Designing an antibody against a DUF4160 domain-containing protein

The binder covers a surface of short strands and their connecting loops on a DUF4160 domain-containing protein from Rhodospirillaceae, where charged side chains lie among small and hydrophobic ones. The binder is an antibody Fv, made of heavy-chain and light-chain variable domains. All structures and effects described here come from computation, and none was measured in an experiment.

Target sequence: MPTLLVFNGFKLRLYFGDHGVPHVHLISADCAAVIAIETGEVITGDAPAAALETAHAYVAANRDALLTLWRK

Starting design: VH: EVQLLESGGGLVQPGGSLRLSCAASGFTSRLSAMAWVRQAPGKGLEWVSRIWLKTGNTHYADSVKGRFTISRDNSKNTLYLQMNSLRAEDTAVYYCAGQEKDYDEDGDEKILSGFAHWGQGTLVTVSS VL: DIQMTQSPSSLSASVGDRVTITCRASQSVSDNLAWYQQKPGKAPKLLIYKASTLQTGVPSRFSGSGSGTEFSLTISGLQPDDFATYYCQQDYVQLLTFGQGTKVEIK

A model of the two together, with the target as the first chain:
Amino acid sequence: MPTLLVFNGFKLRLYFGDHGVPHVHLISADCAAVIAIETGEVITGDAPAAALETAHAYVAANRDALLTLWRK
Amino acid sequence: EVQLLESGGGLVQPGGSLRLSCAASGFTSRLSAMAWVRQAPGKGLEWVSRIWLKTGNTHYADSVKGRFTISRDNSKNTLYLQMNSLRAEDTAVYYCAGQEKDYDEDGDEKILSGFAHWGQGTLVTVSS
Amino acid sequence: DIQMTQSPSSLSASVGDRVTITCRASQSVSDNLAWYQQKPGKAPKLLIYKASTLQTGVPSRFSGSGSGTEFSLTISGLQPDDFATYYCQQDYVQLLTFGQGTKVEIK
């Protein structure tokens, strides 16, 4: 599972062979959220707004690459 | 371990209001979220609402959105459900439930687990 | 909303039997599926989370399998204590949903 970004105690990760809509995981010691690649919206879980803004910006800038990685 | 105790159920008329409480004790720092789940007499389980404890973010089933409010009192480790504009179809046993944190090998929180902790339930009856 | 459909709605079985309950999701829920046991007059009890992980203290005769849209709960060697109603529940999206329940009756 590649770690896509590390910032402020958070990691953004993509897991190969996962199911459902294309998504990434935003995780830290205190929270976990699942973020849709197509929309940048939180599917489930929870994280602070500042961390979600950073994750959303990363997903928006890298959407096509993330979708390509998801389809492997 | 984690113990949950609901209170505040009772008989109420349609259109009325009621506030449920859930006292949490034990290792409550292990919880990522708390929720209300209800069960009408002779029926299955229905999720009502969830609050994420880190951020305070809340989510509701469509059937209760706009009428019910989940909240918590951090100083007393107590979860609330404010129920307004009650209807006969809200008649149910209401359970308080707790969701634990789960962790990966790096100590980071990972994908959500089910509700491992439940109270005994409190009965709400909405009847003329 | 993600609809969860259990099959069968009820079953009768003997002590020692192997029983399988299925749960179908209207769209993929990955492995974000839990199974609960509920006895009459009691709160639900978590049995399985993440589709196949056994909750602490749950007997090993319970097992879960599946991912995506198709899931199963199996009881190998049914015991009298297993008389109960069983529910699946997805937590893949914020709007959580339960299956309608499966009642297991001991002959």
């Amino acid at each position: 599972m590649p770690t896509l970004l590390v910032f402020n105690g958070f990691k953004l990760r993509l897991y190969f062979g996962d199911h459902g809509v294309p998504h990434v995981h935003l995780i830290s010691a205190d929270c976990a959220a699942v973020i849709a690649i197509e929309t940048g919206e939180v599917i489930t879980g929870d994280a602070p707004a500042a961390a979600l803004e950073t994750a959303h910006a990363y997903v928006a800038a890298n959407r096509d690459a993330l979708l390509t990685l998801w389809r492997k | 371990e984690v113990q949950l105790l609901e209170s505040g159920g009772g008989l109420v008329q349609p259109g009325g209001s009621l506030r449920l409480s859930c006292a949490a004790s034990g290792f409550t720092s292990r919880l990522s979220a708390m929720a209300w789940v209800r069960q009408a007499p002779g029926k299955g389980l229905e999720w009502v609402s969830r609050i994420w404890l880190k951020t305070g973010n809340t989510h509701y089933a469509d059937s209760v959105k706009g009428r019910f409010t989940i909240s918590r009192d951090n100083s007393k480790n107590t979860l609330y459900l404010q129920m307004n504009s009650l209807r006969a179809e809200d008649t149910a046993v209401y359970y308080c439930a707790g969701q634990e944190k789960d962790y990966d090998e790096d100590g980071d929180e990972k994908i959500l687990s089910g509700f491992a902790h439940w109270g005994q339930g409190t009965l709400v009856t909405v009847s003329s | 909303d993600i609809q969860m459909t259990q099959s069968p709605s009820s079953l009768s079985a003997s002590v020692g039997d192997r029983v399988t309950i299925t749960c179908r999701a209207s769209q993929s829920v990955s492995d974000n599926l839990a199974w609960y046991q509920q006895k009459p007059g009691k709160a639900p009890k978590l049995l399985i989370y993440k589709a196949s992980t056994l909750q602490t203290g749950v007997p090993s005769r319970f097992s879960g399998s599946g991912s995506g849209t198709e899931f199963s709960l199996t009881i190998s060697g049914l015991q009298p204590d297993d008389f109960a109603t069983y529910y699946c529940q997805q937590d893949y999206v914020q709007l959580l949903t339960f299956g309608q329940g499966t009642k297991v009756e001991i002959k």

Residues are numbered sequentially along each chain, without an antibody numbering scheme. Each variant is made from the best design so far and compared with it.

What does light-chain S28L do? This CDR-L1 serine hydrogen-bonds to the backbone of target G20.

Prediction: The mutation is harmless but brings no gain, and is not kept. Leucine rests against target G20 instead, while light-chain V93 loses contact with target I43. The serine's hydrogen bond appears dispensable.

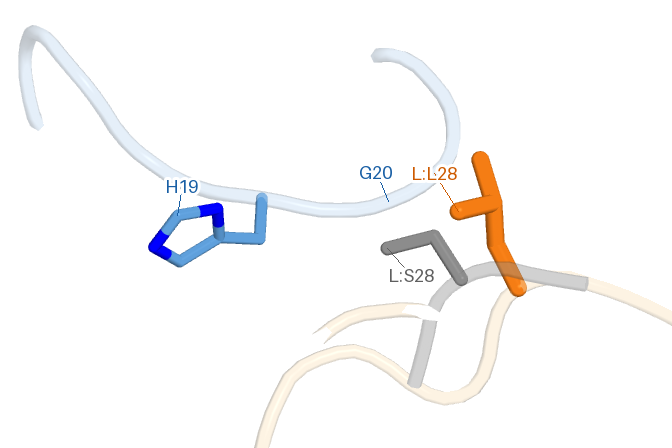
Light-chain S28L near target H19 and G20, with the old side chain gray, the new one orange and target residues blue. Here and below, any dashes link polar atoms that lie close in one sampled model; the description keeps to bonds found in a majority of the models.

What happens when heavy-chain K110R is paired with light-chain Q94N? K110, in CDR-H3, only grazes target A32. Q94, in CDR-L3, lies against target T44 and hydrogen-bonds to the backbone of I43 and G45.

Prediction: The variant comes out behind and is dropped. It has no reliable modelled pose, so contacts cannot explain the loss or assign it to either mutation.

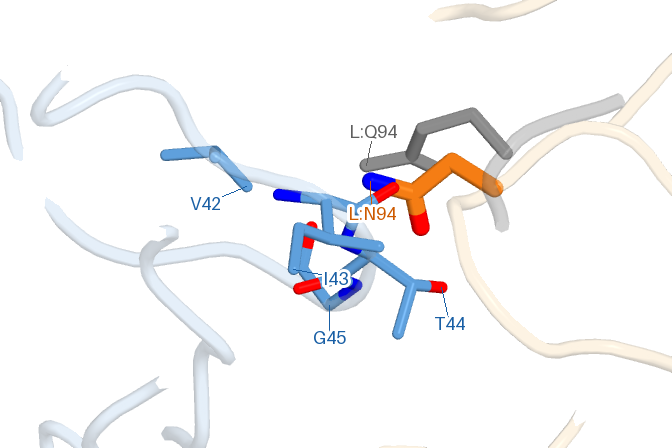
Light-chain Q94N, overlaid on the earlier pose, with target V42, I43, T44 and G45.

How does light-chain S30P fare? This CDR-L1 serine hydrogen-bonds to target D18 and touches H19.

Prediction: The effect is neutral, and serine stays. Proline cannot form the hydrogen bond but still meets target H19, which seems sufficient in this pose.

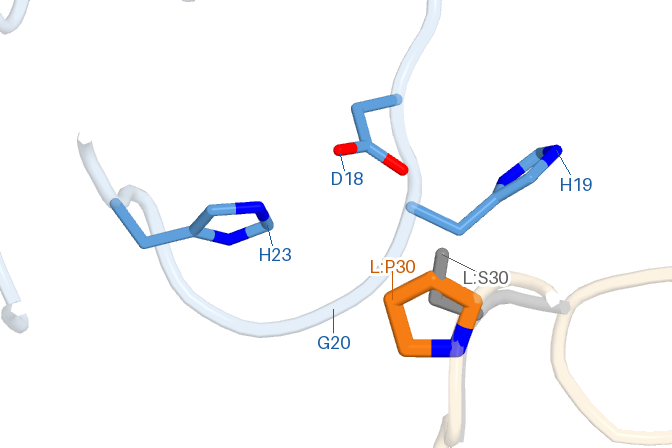
Light-chain S30P beside target D18, H19, G20 and H23.

What follows from heavy-chain G107F and E109L, both in CDR-H3? G107 brushes target A29. E109 lies across target D30, C31 and A32 and hydrogen-bonds to the backbone of S28 and C31.

Prediction: The pair comes out level and is not kept. F107 hardly reaches the target. L109 retains target S28, D30 and C31 but loses A32, and heavy-chain D106 loses its salt bridge to target K11. A charge at position 109 seems unnecessary.

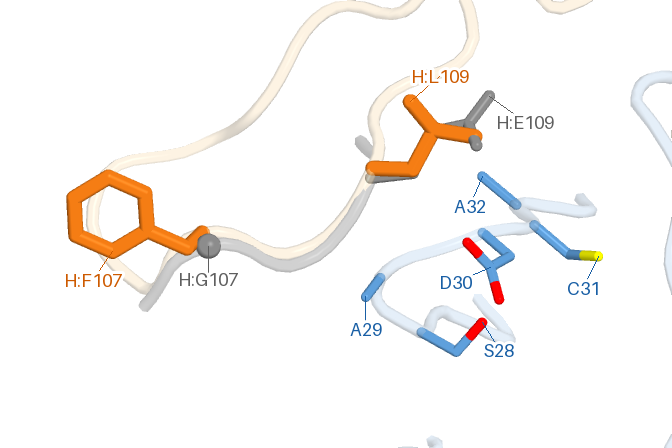
Heavy-chain E109L and G107F by the target stretch from S28 to A32.

What about heavy-chain G107K with light-chain V93S? G107 has only its faint contact with target A29, while V93, in CDR-L3, sits against target I43.

Prediction: Little change in affinity is expected, and neither mutation is kept. The pose shifts, with the K107 backbone hydrogen-bonding to target Y15 and S93 only skimming I43 and T44. Heavy-chain D104 and D106 lose their salt bridges, perhaps offset by new contacts such as a bridge from heavy-chain K101 to target D30.

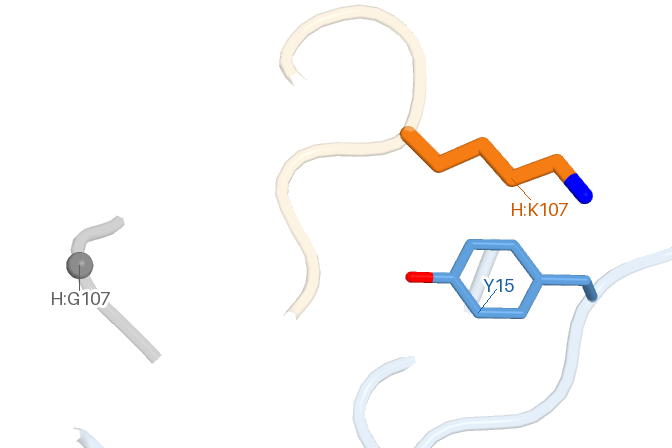
Heavy-chain G107K near target Y15, with the old binder overlaid on the new pose.

How do heavy-chain R50T and T55F affect CDR-H2? R50 scarcely meets target T44. T55 hydrogen-bonds to target D46 and nestles against D46, A47 and P48.

Prediction: The pair is harmful and is discarded. No trustworthy pose emerges. A bulky ring lacking threonine's hydroxyl may suit this loop poorly, but R50T could equally be responsible.

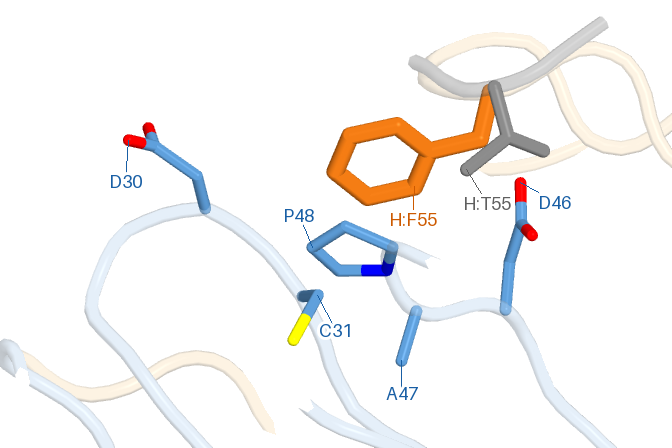
Heavy-chain T55F with target D30, C31, D46, A47 and P48.

What comes of light-chain V93F and Q94M? V93 contacts target I43, and Q94 runs along target I43 to G45, hydrogen-bonding to the backbone.

Prediction: The effect is negative, so the starting design stands. The pose is too uncertain to interpret, though methionine's lack of a hydrogen-bonding amide is one possible cause.

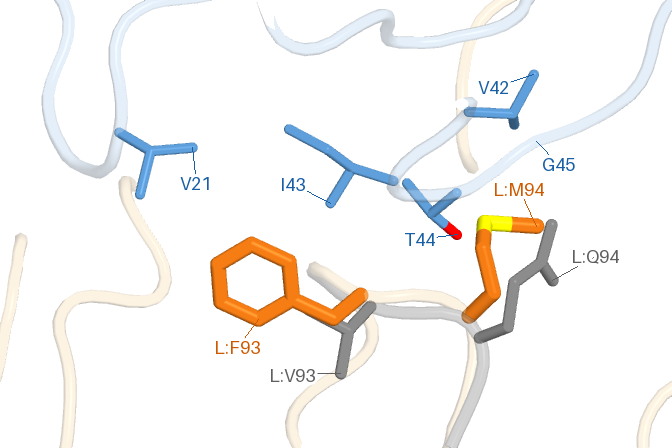
Light-chain Q94M and V93F, overlaid on the earlier pose, with target V21 and V42 to G45.

What if heavy-chain E109F accompanies light-chain Q94N? E109 spans target D30 to A32 and bonds to the backbone of S28 and C31. Q94 touches target T44 and bonds to the backbone of I43 and G45.

Prediction: The variant is expected to enhance affinity greatly and becomes the best design so far. F109 covers target A29 through A32, N94 keeps the bond to target G45, and heavy-chain D104 and D108 gain contacts with target Y15 and R13, respectively. A flat ring plausibly suits these small residues and removes a negative charge beside target D30. Q94N appeared earlier in a losing pair, which points toward F109, but neither mutation is tested alone.

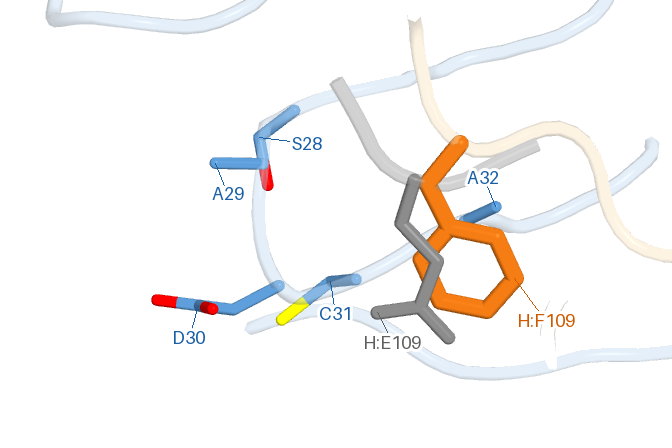
Heavy-chain E109F against target S28, A29, D30, C31 and A32.

What is the effect of heavy-chain K54G? This CDR-H2 lysine leans on target D30 and C31 and forms a salt bridge with D30.

Prediction: The mutation is helpful and is carried forward. Glycine hardly touches either residue, so contacts do not explain the gain. It may relieve crowding or let the loop bend more easily.

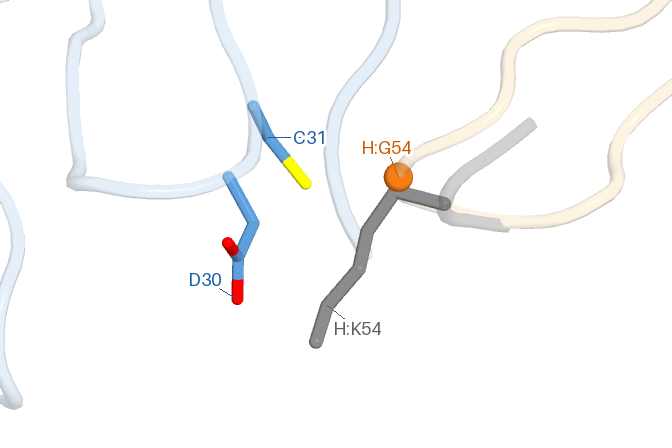
Heavy-chain K54G next to target D30 and C31.

How does the design respond to heavy-chain W52Y and K110I? W52, in CDR-H2, lies over target G45 and D46, and K110 now rests on target Y15 and H25.

Prediction: The pair weakens binding in the model and is set aside. Y52 keeps the packing and adds a hydrogen bond to the target G45 backbone, but I110 loses target H25, and light-chain N94 loses target T44. Isoleucine's shorter, uncharged side chain is a plausible cause, though not an isolated one.

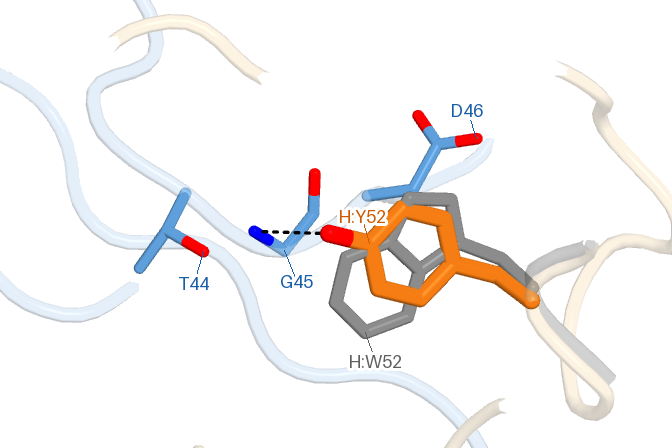
Heavy-chain W52Y over target T44, G45 and D46.

What does light-chain S30A do? In the current design, this serine touches target V21 and hydrogen-bonds to its backbone.

Prediction: Alanine comes out behind, and serine stays. A30 only brushes target G20 and V21, so the missing hydroxyl probably matters. Proline was tolerated earlier, but this position then faced different target residues.

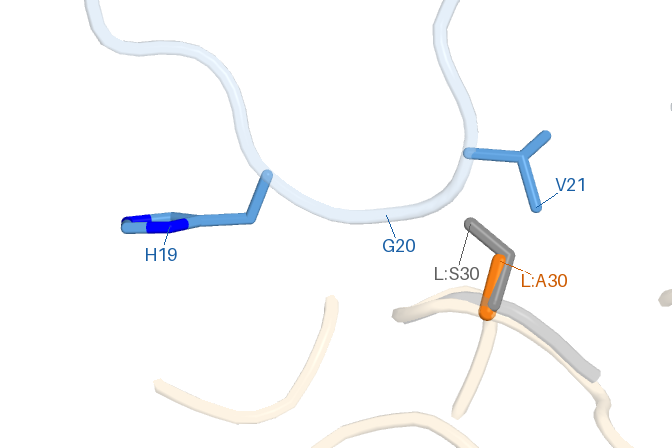
Light-chain S30A near target H19, G20 and V21.

What happens with heavy-chain W52F and K110R? W52 covers target G45 and D46, while K110 contacts target Y15 and H25.

Prediction: The effect is positive, and both mutations join the best design so far. Both positions keep their packing. R110 adds a salt bridge to target D18 and a backbone hydrogen bond to H25, and light-chain D91 gains a bond to target T44. Arginine's reach and charge may help, although W52F could contribute and K110R was part of a losing pair in the starting design.

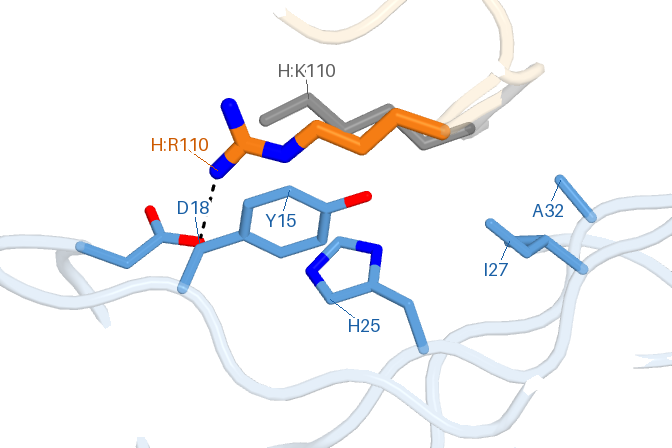
Heavy-chain K110R among target Y15, D18, H25, I27 and A32.

How do heavy-chain F109I and light-chain N94S fare? F109 lies on target D30, C31 and A32, and N94 hydrogen-bonds to the target G45 backbone.

Prediction: The variant falls far behind and is dropped. I109 touches the same residues, but S94 loses the hydrogen bond, and heavy-chain K101 loses its links to target A29 and D30. A branched side chain may replace the ring poorly, serine may be too short, or both.

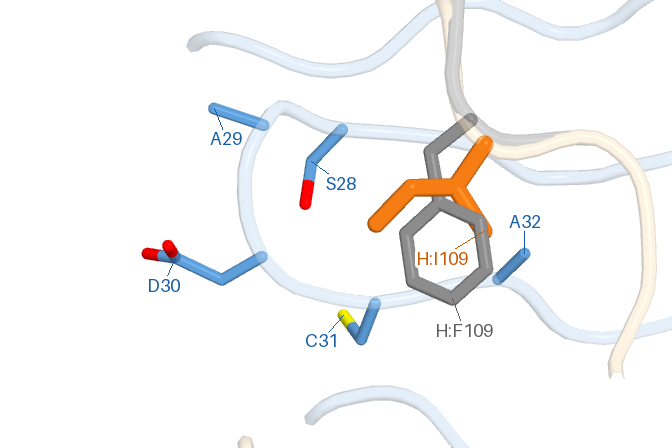
Heavy-chain F109I alongside target S28 to A32.

What results from light-chain S30D and D91E? S30 bonds to the target V21 backbone, and D91, in CDR-L3, hydrogen-bonds to target T44.

Prediction: The pair is harmless but is not adopted. Light-chain D30 preserves the bond to target V21, consistent with that bond being useful. E91 loses its bonds to target T44, and light-chain K50 its salt bridge to target D18, with no clear net cost.

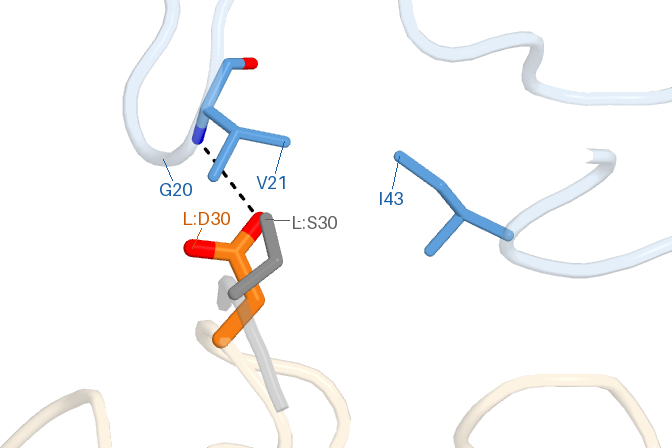
Light-chain S30D with target G20, V21 and I43.

And if light-chain D91E is paired with heavy-chain E105D? D91 bonds to target T44, whereas E105, in CDR-H3, has no stable contact with the target.

Prediction: The variant comes out even, and the design is unchanged. D105 also makes no lasting contact, and E91 again only skims target I43 and T44, suggesting that the bonds from D91 contribute little.

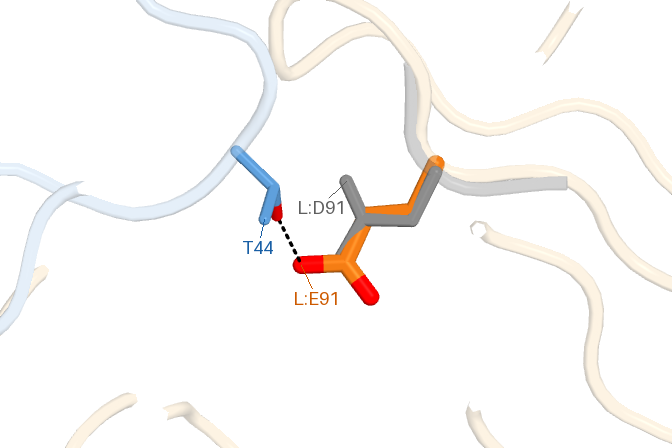
Light-chain D91E beside target T44.

What do heavy-chain F52G and T55V do? F52 covers target G45 and D46, while T55 hydrogen-bonds to target D46 and contacts D46 through P48.

Prediction: The pair is expected to reduce affinity sharply and is discarded. Neither new residue holds on to the target, and heavy-chain K101 and F109 lose target D30. Removing both ring and hydroxyl probably loosens CDR-H2, despite a few new contacts elsewhere.

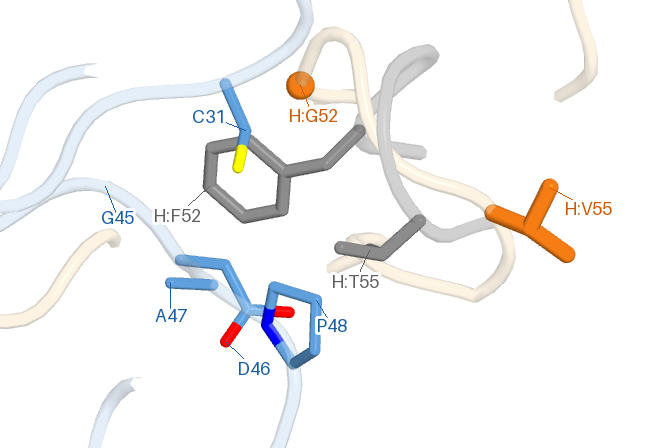
Heavy-chain T55V and F52G near target C31 and G45 to P48.

How does light-chain V93R compare? V93 now touches target E41 and forms a backbone-to-backbone hydrogen bond with I43.

Prediction: The effect is neutral, and valine stays. Arginine keeps the backbone bond and adds a salt bridge to target E41, whose benefit may be offset by the cost of shedding water.

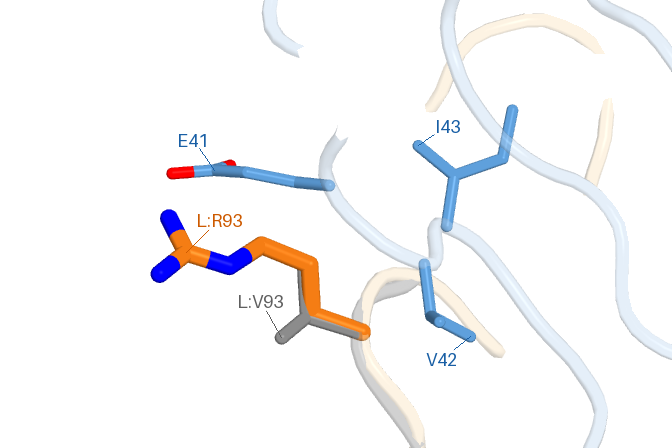
Light-chain V93R by target E41, V42 and I43.

The best design overall carries heavy-chain W52F, K54G, E109F and K110R with light-chain Q94N. It comes out far ahead of the start in the prediction, with a confidently modelled interface.

Final design: VH: EVQLLESGGGLVQPGGSLRLSCAASGFTSRLSAMAWVRQAPGKGLEWVSRIFLGTGNTHYADSVKGRFTISRDNSKNTLYLQMNSLRAEDTAVYYCAGQEKDYDEDGDFRILSGFAHWGQGTLVTVSS VL: DIQMTQSPSSLSASVGDRVTITCRASQSVSDNLAWYQQKPGKAPKLLIYKASTLQTGVPSRFSGSGSGTEFSLTISGLQPDDFATYYCQQDYVNLLTFGQGTKVEIK

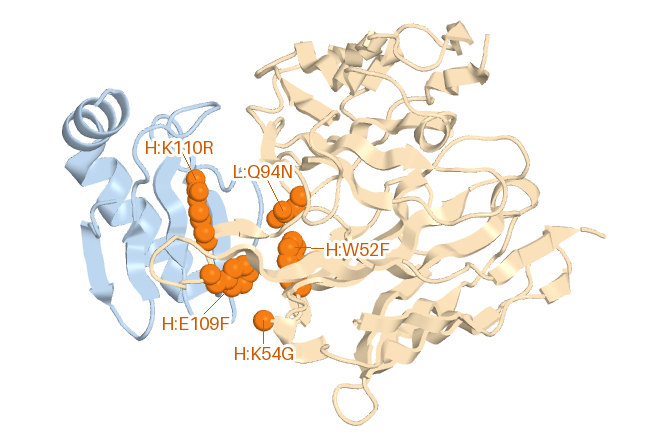
The whole final complex, with the target pale blue, the binder pale orange and side chains that differ from the start as orange spheres.

The predictions favor aromatic rings at heavy-chain 109, over target D30 to A32, and at heavy-chain 52, over target G45 and D46. They favor arginine at heavy-chain 110, reaching target Y15, D18 and H25, and glycine over lysine at heavy-chain 54. Small polar side chains suit the target's loops: heavy-chain T55 at D46, light-chain N94 at the G45 backbone, and serine or aspartate at light-chain 30 for the V21 backbone. Support for most of these comes from paired mutations.

In the final model, heavy-chain D104, D106 and D108 also meet the target's positive K11 and R13 patch, while heavy-chain K101 pairs with target D30 and heavy-chain N57 with target D46, though none of these binder positions is mutated. Light-chain 28, 91 and 93 tolerate some change. The predictions argue against stripping both ring and hydroxyl from heavy-chain 52 and 55, against alanine at light-chain 30, and against the tested pairs with isoleucine at heavy-chain 109 or 110. An extra salt bridge alone is no assurance of stronger predicted binding.